Biochemist: The target is a response regulator from Phenylobacterium, possibly just one domain of it: MRVLIVEDEPLIAASIEWELRDRGHEVLGPAASAAHAEDLARDGAPDLALVDINLVNRGDGVRLAHALRRIGVASVFVTGQVCEARENRDAALGLLAKPFPVESLDAVVRAAATLMAGGRPTAPPPCLELFAPFQGQRPRQDRSPQAAAV

The starting minibinder is: NNGRVHLPRPERLAKPLAFFAEMTEVVDAFRAYMAEHAGDDNKEAKEEYLRQMKAIIDRFIANSPELTDADIQFLHNLFLAIEASIQ

This is the structural model for those sequences.
């Protein structure tokens, strides 16, 4: 998958990028700001964004997740601010709570991909809390007939 | 599923975890120092921080012959991002 990383902490961003690339994903960014992330998403068309709520300006991660959603890019929050992520669950598919084992990132991305395709992830990692359902996903009719036919 | 045999090598995965853990300890110590010395110039502390972070990166490169040119470029870019983050 093409994954946009939005994280202003260089070391955290690098650890995420290294693991995702090692697992065969394509990485856009990392972007340290919402403005840079929006530019990368517009140009690179990521499938998913991993968005830190705690960017340089408070609230920028939530605002960014809403902006990305409008251009068809789903987000997962990556944060130690679990309560703030839950309060803004309409902006994202779920949250990945810090600290998390980086080896779980492949499973996180695959679970998000399954959810975006209208399926149900069978074994999401414990560090991933999916917001059930992502508010526009209530009916199974949002899923393609091809997914339903299998 | 032998059709997808490109599994990550355990040695490679283990090395990145230890590398990032060591750098995280230096970051945490630097942040504690900067919080305690808010308002000071801190030029020497910033220089020592960058020296320590570069030493960790250089040692990881030297001890990891399996790294590709792209991996090495990634690690150099990481240092540039760390340097930029403290202005």
């Amino acid at each position: 998958m093409r994954v946009l990383i939005v994280e202003d902490e260089p070391l955290i961003a690098a650890s995420i990028e290294w693991e995702l690339r090692d697992r065969g994903h394509e990485v856009l960014g990392p972007a340290a700001s919402a403005a840079h992330a929006e530019d990368l998403a517009r140009d690179g068309a990521p499938d998913l964004a991993l968005v830190d709520i705690n960017l340089v300006n408070r609230g920028d991660g939530v605002r960014l997740a809403h902006a990305l959603r409008r251009i068809g890019v789903a987000s997962v929050f990556v944060t130690g601010q679990v309560c703030e992520a839950r309060e803004n669950r309409d902006a994202a598919l779920g949250l990945l709570a810090k600290p998390f084992p980086v080896e779980s990132l492949d499973a996180v991305v695959r679970a998000a991909a399954t959810l975006m395709a209208g399926g149900r992830p069978t074994a999401p990692p414990p560090c991933l809390e999916l917001f059930a359902p992502f508010q526009g996903q209530r009916p199974r009719q949002d899923r393609s007939p091809q997914a339903a036919a299998v | 599923n032998n059709g997808r045999v490109h599994l990550p090598r355990p040695e490679r995965l283990a090395k990145p975890l230890a590398f990032f853990a060591e750098m995280t300890e230096v970051v945490d110590a630097f942040r504690a120092y900067m919080a305690e010395h808010a308002g000071d110039d801190n030029k020497e502390a910033k220089e020592e921080y960058l020296r320590q972070m570069k030493a960790i990166i250089d040692r990881f490169i030297a001890n990891s012959p399996e790294l590709t040119d792209a991996d090495i470029q990634f690690l150099h870019n990481l240092f540039l991002a760390i340097e930029a983050s403290i202005q």

Structural biologist: All the structures and outcomes here are computed predictions, and none comes from an assay.

Biochemist: What does the first trial, p.Phe20Leu in the binder's second helix, do?

Structural biologist: It is predicted to bind far more weakly. Phe20 lies against the target's Ala14, Ser15 and Trp18, whereas leucine reaches only Ser15. Binder contacts also shift elsewhere: Arg9 pairs with target Asp22, and Phe60 meets Trp18 as Asp71 leaves it. Leucine seems too small to cover the ring's patch.

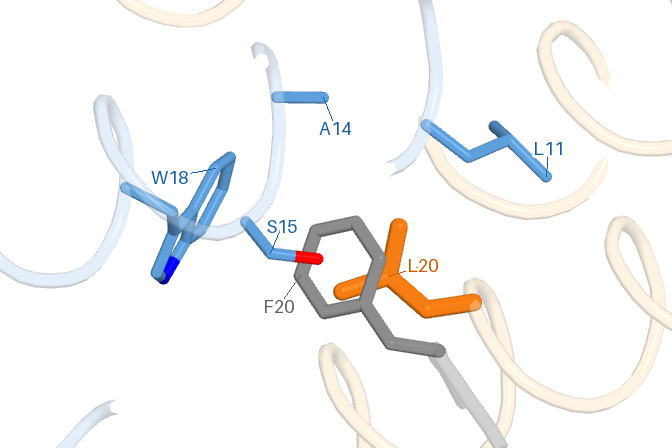
The p.Phe20Leu site with target Leu11, Ala14, Ser15 and Trp18, showing the old side chain gray, the new orange and the target's residues blue. These views use one predicted model apiece and draw its polar contacts as dashes; a bond that most other predictions lack is treated as absent in the text.

Biochemist: And p.Phe74Tyr, in the fourth helix?

Structural biologist: By the score it is greatly inferior. Phe74 rests on the target's Ala14, Glu17 and Trp18, but the tyrosine variant has no reliable placement. Perhaps the added hydroxyl lacks room or a hydrogen-bonding partner.

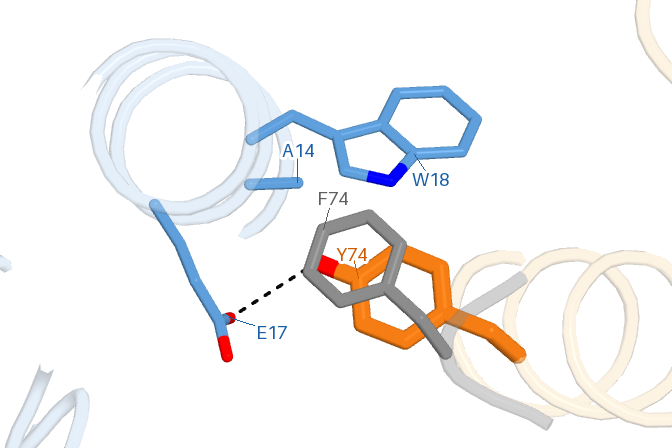
The p.Phe74Tyr site with target Ala14, Glu17 and Trp18.

Biochemist: What about p.Phe20Val?

Structural biologist: That is predicted to diminish binding sharply. The model cannot dock it with confidence. Valine is shorter than leucine, so it probably cannot span the target's Ala14, Ser15 and Trp18 either.

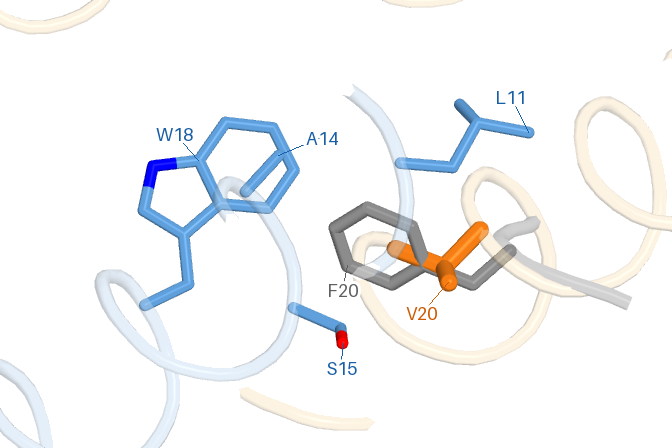
The p.Phe20Val site with target Leu11, Ala14, Ser15 and Trp18.

Biochemist: One turn along, how does p.Met23Lys fare?

Structural biologist: Much weaker binding is predicted. Met23 sits against the target's Leu11, and with lysine the binding arrangement becomes uncertain. Burying a charge beside leucine is likely costly.

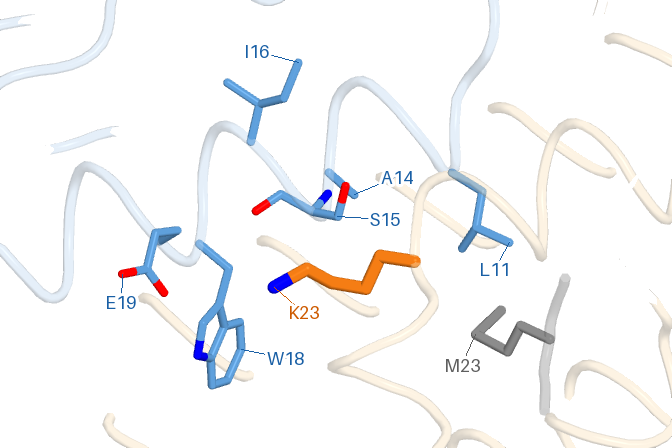
The p.Met23Lys variant overlaid on the earlier pose, with target residues including Leu11, Ser15 and Trp18.

Biochemist: And p.Phe20Gln?

Structural biologist: It is far inferior by the score, and no dependable pose emerges. Glutamine has length but is polar. Together, these substitutions suggest that the target's patch around Ala14 and Ser15 suits a broad, nonpolar ring.

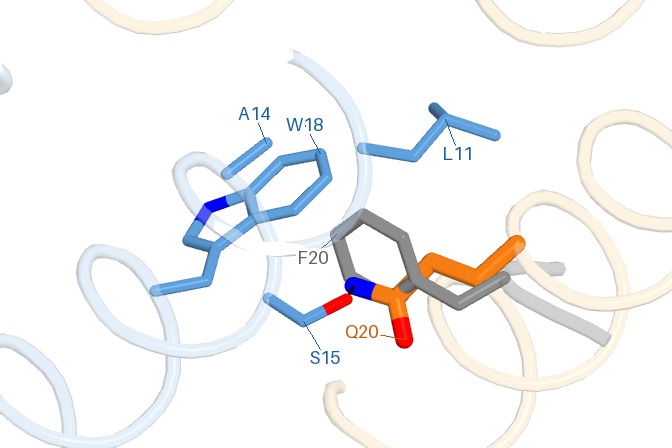
The p.Phe20Gln site with target Leu11, Ala14, Ser15 and Trp18.

Biochemist: What comes of p.Thr24Val, also in the second helix?

Structural biologist: It is predicted to bind more weakly. Thr24 only grazes the target's Leu11, while valine settles against it. Replacing a hydroxyl with a methyl looks suitable there, so the contacts don't explain the loss.

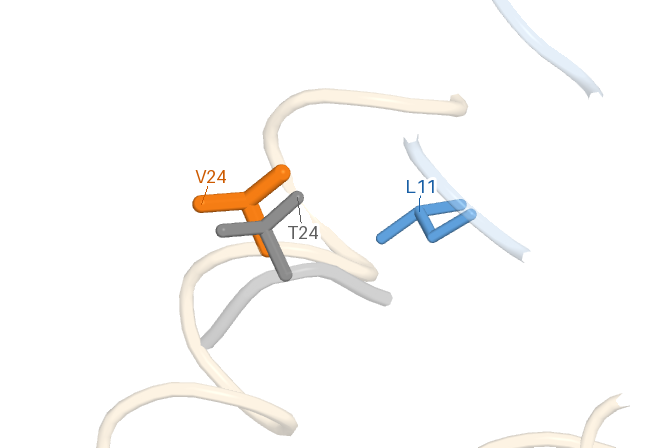
The p.Thr24Val site with target Leu11.

Biochemist: And p.Phe60Arg, in the third helix?

Structural biologist: The mutation is predicted to diminish binding. Phe60 brushes the target's Trp18; arginine makes no lasting contact, though binder Leu13 now meets target Asp22. The ring may help support the binder's own core.

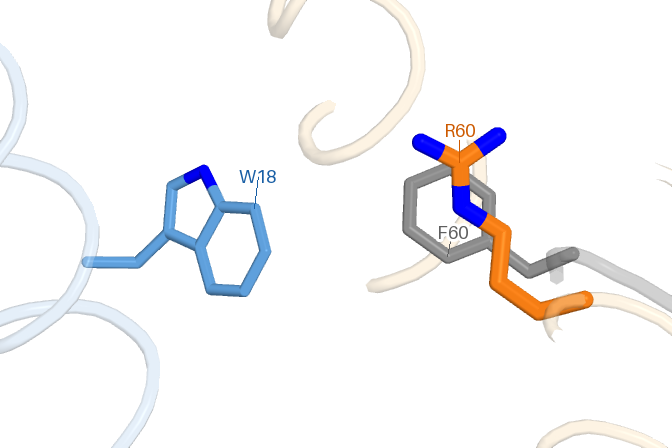
The p.Phe60Arg site with target Trp18.

Biochemist: In the fourth helix, what does p.Leu78Val do?

Structural biologist: It is inferior by the score. Leu78 touches the target's Pro10, Leu11 and Ala14, and valine keeps only Ala14. The shorter side chain apparently leaves this nonpolar surface underfilled.

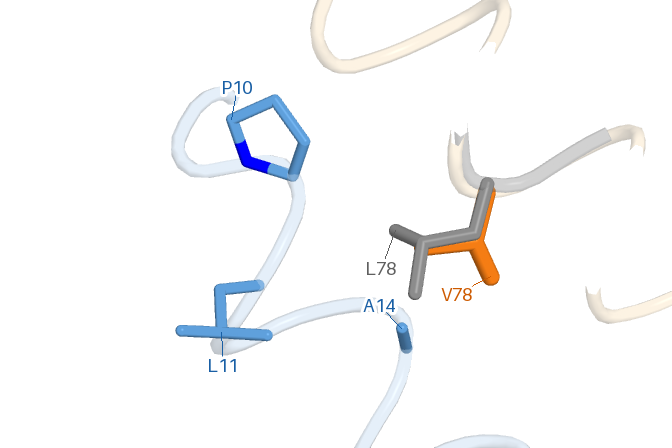
The p.Leu78Val site with target Pro10, Leu11 and Ala14.

Biochemist: And p.Leu78His?

Structural biologist: Predicted binding is far weaker. The variant cannot be placed reliably. Histidine has bulk, but its flat, polar ring probably matches that greasy target surface poorly.

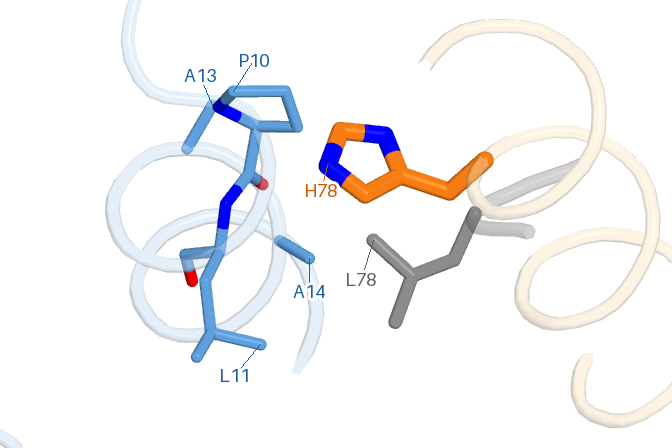
The p.Leu78His variant overlaid on the earlier pose, with target Pro10, Leu11, Ala13 and Ala14.

Biochemist: What about p.Leu78Ala?

Structural biologist: It is predicted to diminish binding greatly. Again the pose is uncertain. Alanine removes more of leucine's reach than valine does, so the position seems to need both size and nonpolar character.

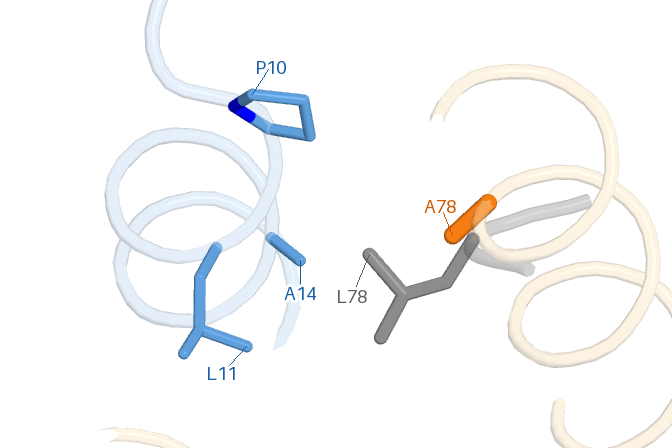
The p.Leu78Ala variant overlaid on the earlier pose, with target Pro10, Leu11 and Ala14.

Biochemist: Earlier in that helix, how does p.Asp71Trp fare?

Structural biologist: Predicted binding is about the same, so the starting design remains the incumbent. Asp71 touches the target's Trp18. Tryptophan keeps that contact and adds target Arg21, while binder Phe60 closes on Trp18. A larger footprint need not bring a gain.

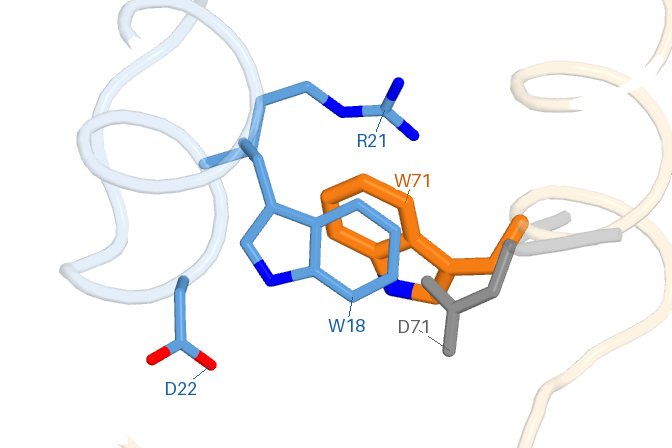
The p.Asp71Trp site with target Trp18, Arg21 and Asp22.

Biochemist: And p.Val27Gln, in the second helix?

Structural biologist: This is predicted to bind more tightly and becomes the incumbent. Like valine, glutamine leans on the target's Leu11, but its amide also hydrogen-bonds to target Glu9. It plausibly suits this boundary between nonpolar and charged surface.

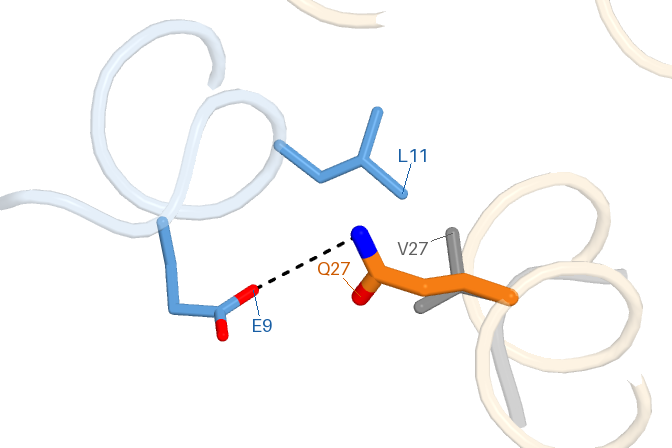
The p.Val27Gln site with target Glu9 and Leu11.

Biochemist: With Gln27 in place, what does the loop mutation p.Leu67Gly do?

Structural biologist: The score is essentially unchanged, and the incumbent keeps its leucine. Leu67 touches the target's Trp18, while glycine has no persistent contact. That interaction appears dispensable, perhaps because other binder residues surround the same ring.

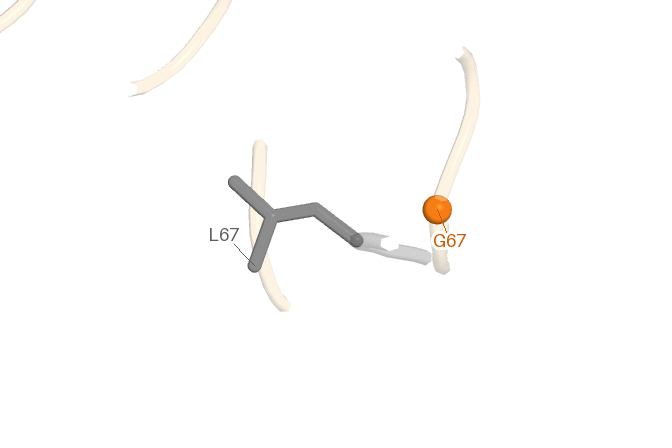
The p.Leu67Gly site, with the old binder overlaid on the new pose and no target residue near enough to draw.

Biochemist: And p.Arg9Tyr, early in the second helix?

Structural biologist: It is predicted to boost binding and joins Gln27 in the incumbent. Arg9 skims the target's Arg23, a like charge. Tyrosine hydrogen-bonds to target Glu19 and lies against Glu19, Arg23 and Glu103, so a neutral ring with a polar tip seems to suit this mixed-charge patch. Binder Arg4 also gains target Trp18, and binder Leu13 gains Glu103, although binder Arg12 comes close to Arg23.

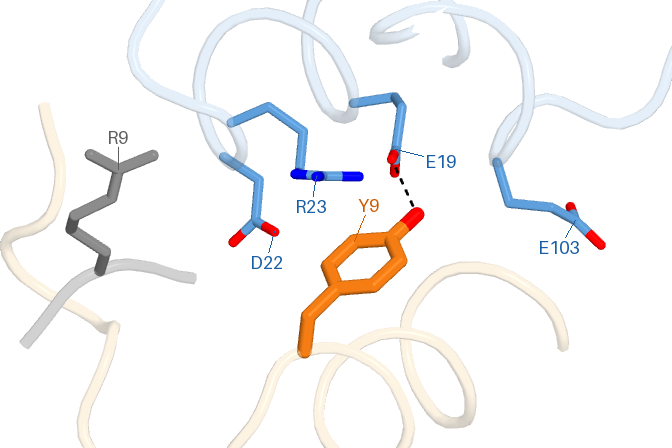
The p.Arg9Tyr site, with the old binder overlaid on the new pose, beside target Glu19, Asp22, Arg23 and Glu103.

Biochemist: How about p.Pro16Val, in the same helix?

Structural biologist: Superior by the score, it is carried forward too. Proline and valine both contact the target's Trp18, but valine restores a backbone NH, which may steady the helix. Within the binder, Ile82 gains target Leu11 and Arg12 moves away from target Arg23, while Tyr9 loses target Glu103 and Phe20 loses Trp18. The cause is therefore hard to isolate.

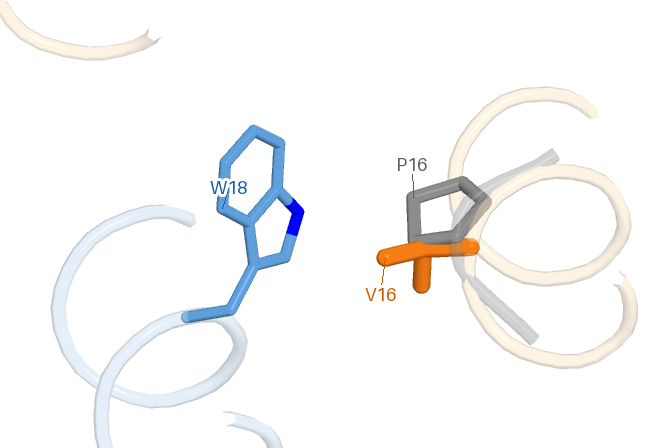
The p.Pro16Val site with target Trp18.

Biochemist: And p.Arg4Phe, in the first helix?

Structural biologist: Predicted binding hardly changes, so Arg4 stays. Arginine lies against the target's Trp18 and forms a salt bridge with its Asp22. Phenylalanine holds neither contact, while binder Ser85 picks up target Pro10. The salt bridge may be redundant, since binder Arg12 also pairs with Asp22.

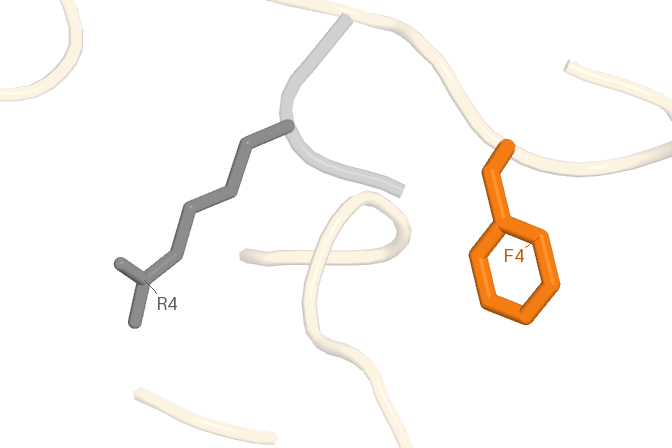
The p.Arg4Phe site, with the old binder overlaid on the new pose and no target residue near enough to draw.

Biochemist: Which design is best overall?

Structural biologist: The one combining p.Val27Gln, p.Arg9Tyr and p.Pro16Val. It is predicted to bind far more tightly than the start, with a confidently modelled interface. Its sequence is: NNGRVHLPYPERLAKVLAFFAEMTEVQDAFRAYMAEHAGDDNKEAKEEYLRQMKAIIDRFIANSPELTDADIQFLHNLFLAIEASIQ

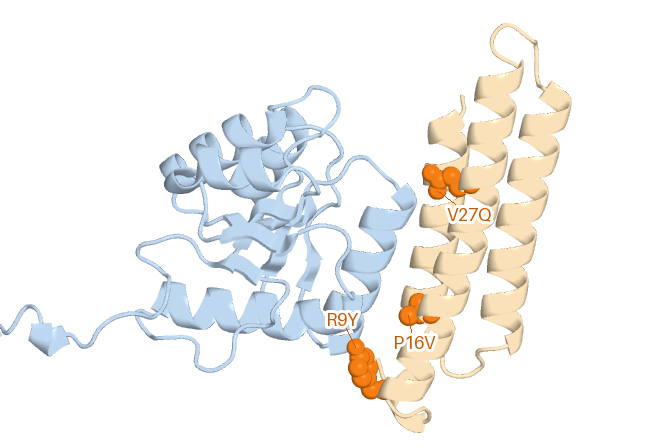
The whole final complex, with the target pale blue, the binder pale orange and the side chains that differ from the start as orange spheres.

Biochemist: What does this target want from a binder?

Structural biologist: The predictions favor nonpolar cover for the target helix bearing Leu11, Ala14, Ser15 and Trp18. On the binder, that means phenylalanine at 20 and 74, methionine at 23 and leucine at 78. Valine is preferred to proline at 16, and Phe60 and Thr24 are worth keeping.

Around that core, they favor neutral side chains that can both pack and hydrogen-bond: Tyr9 by the target's Glu19, and Gln27 by its Leu11 and Glu9, although the Gln27 hydrogen bond is absent from the final model. Binder Arg12 and Arg31 form salt bridges with target Asp22 and Glu9, but their importance is untested. Binder positions 4, 67 and 71 each tolerate the substitution tried.

The predictions argue against shrinking the core side chains or giving them charge or polarity, even a single hydroxyl on Phe74.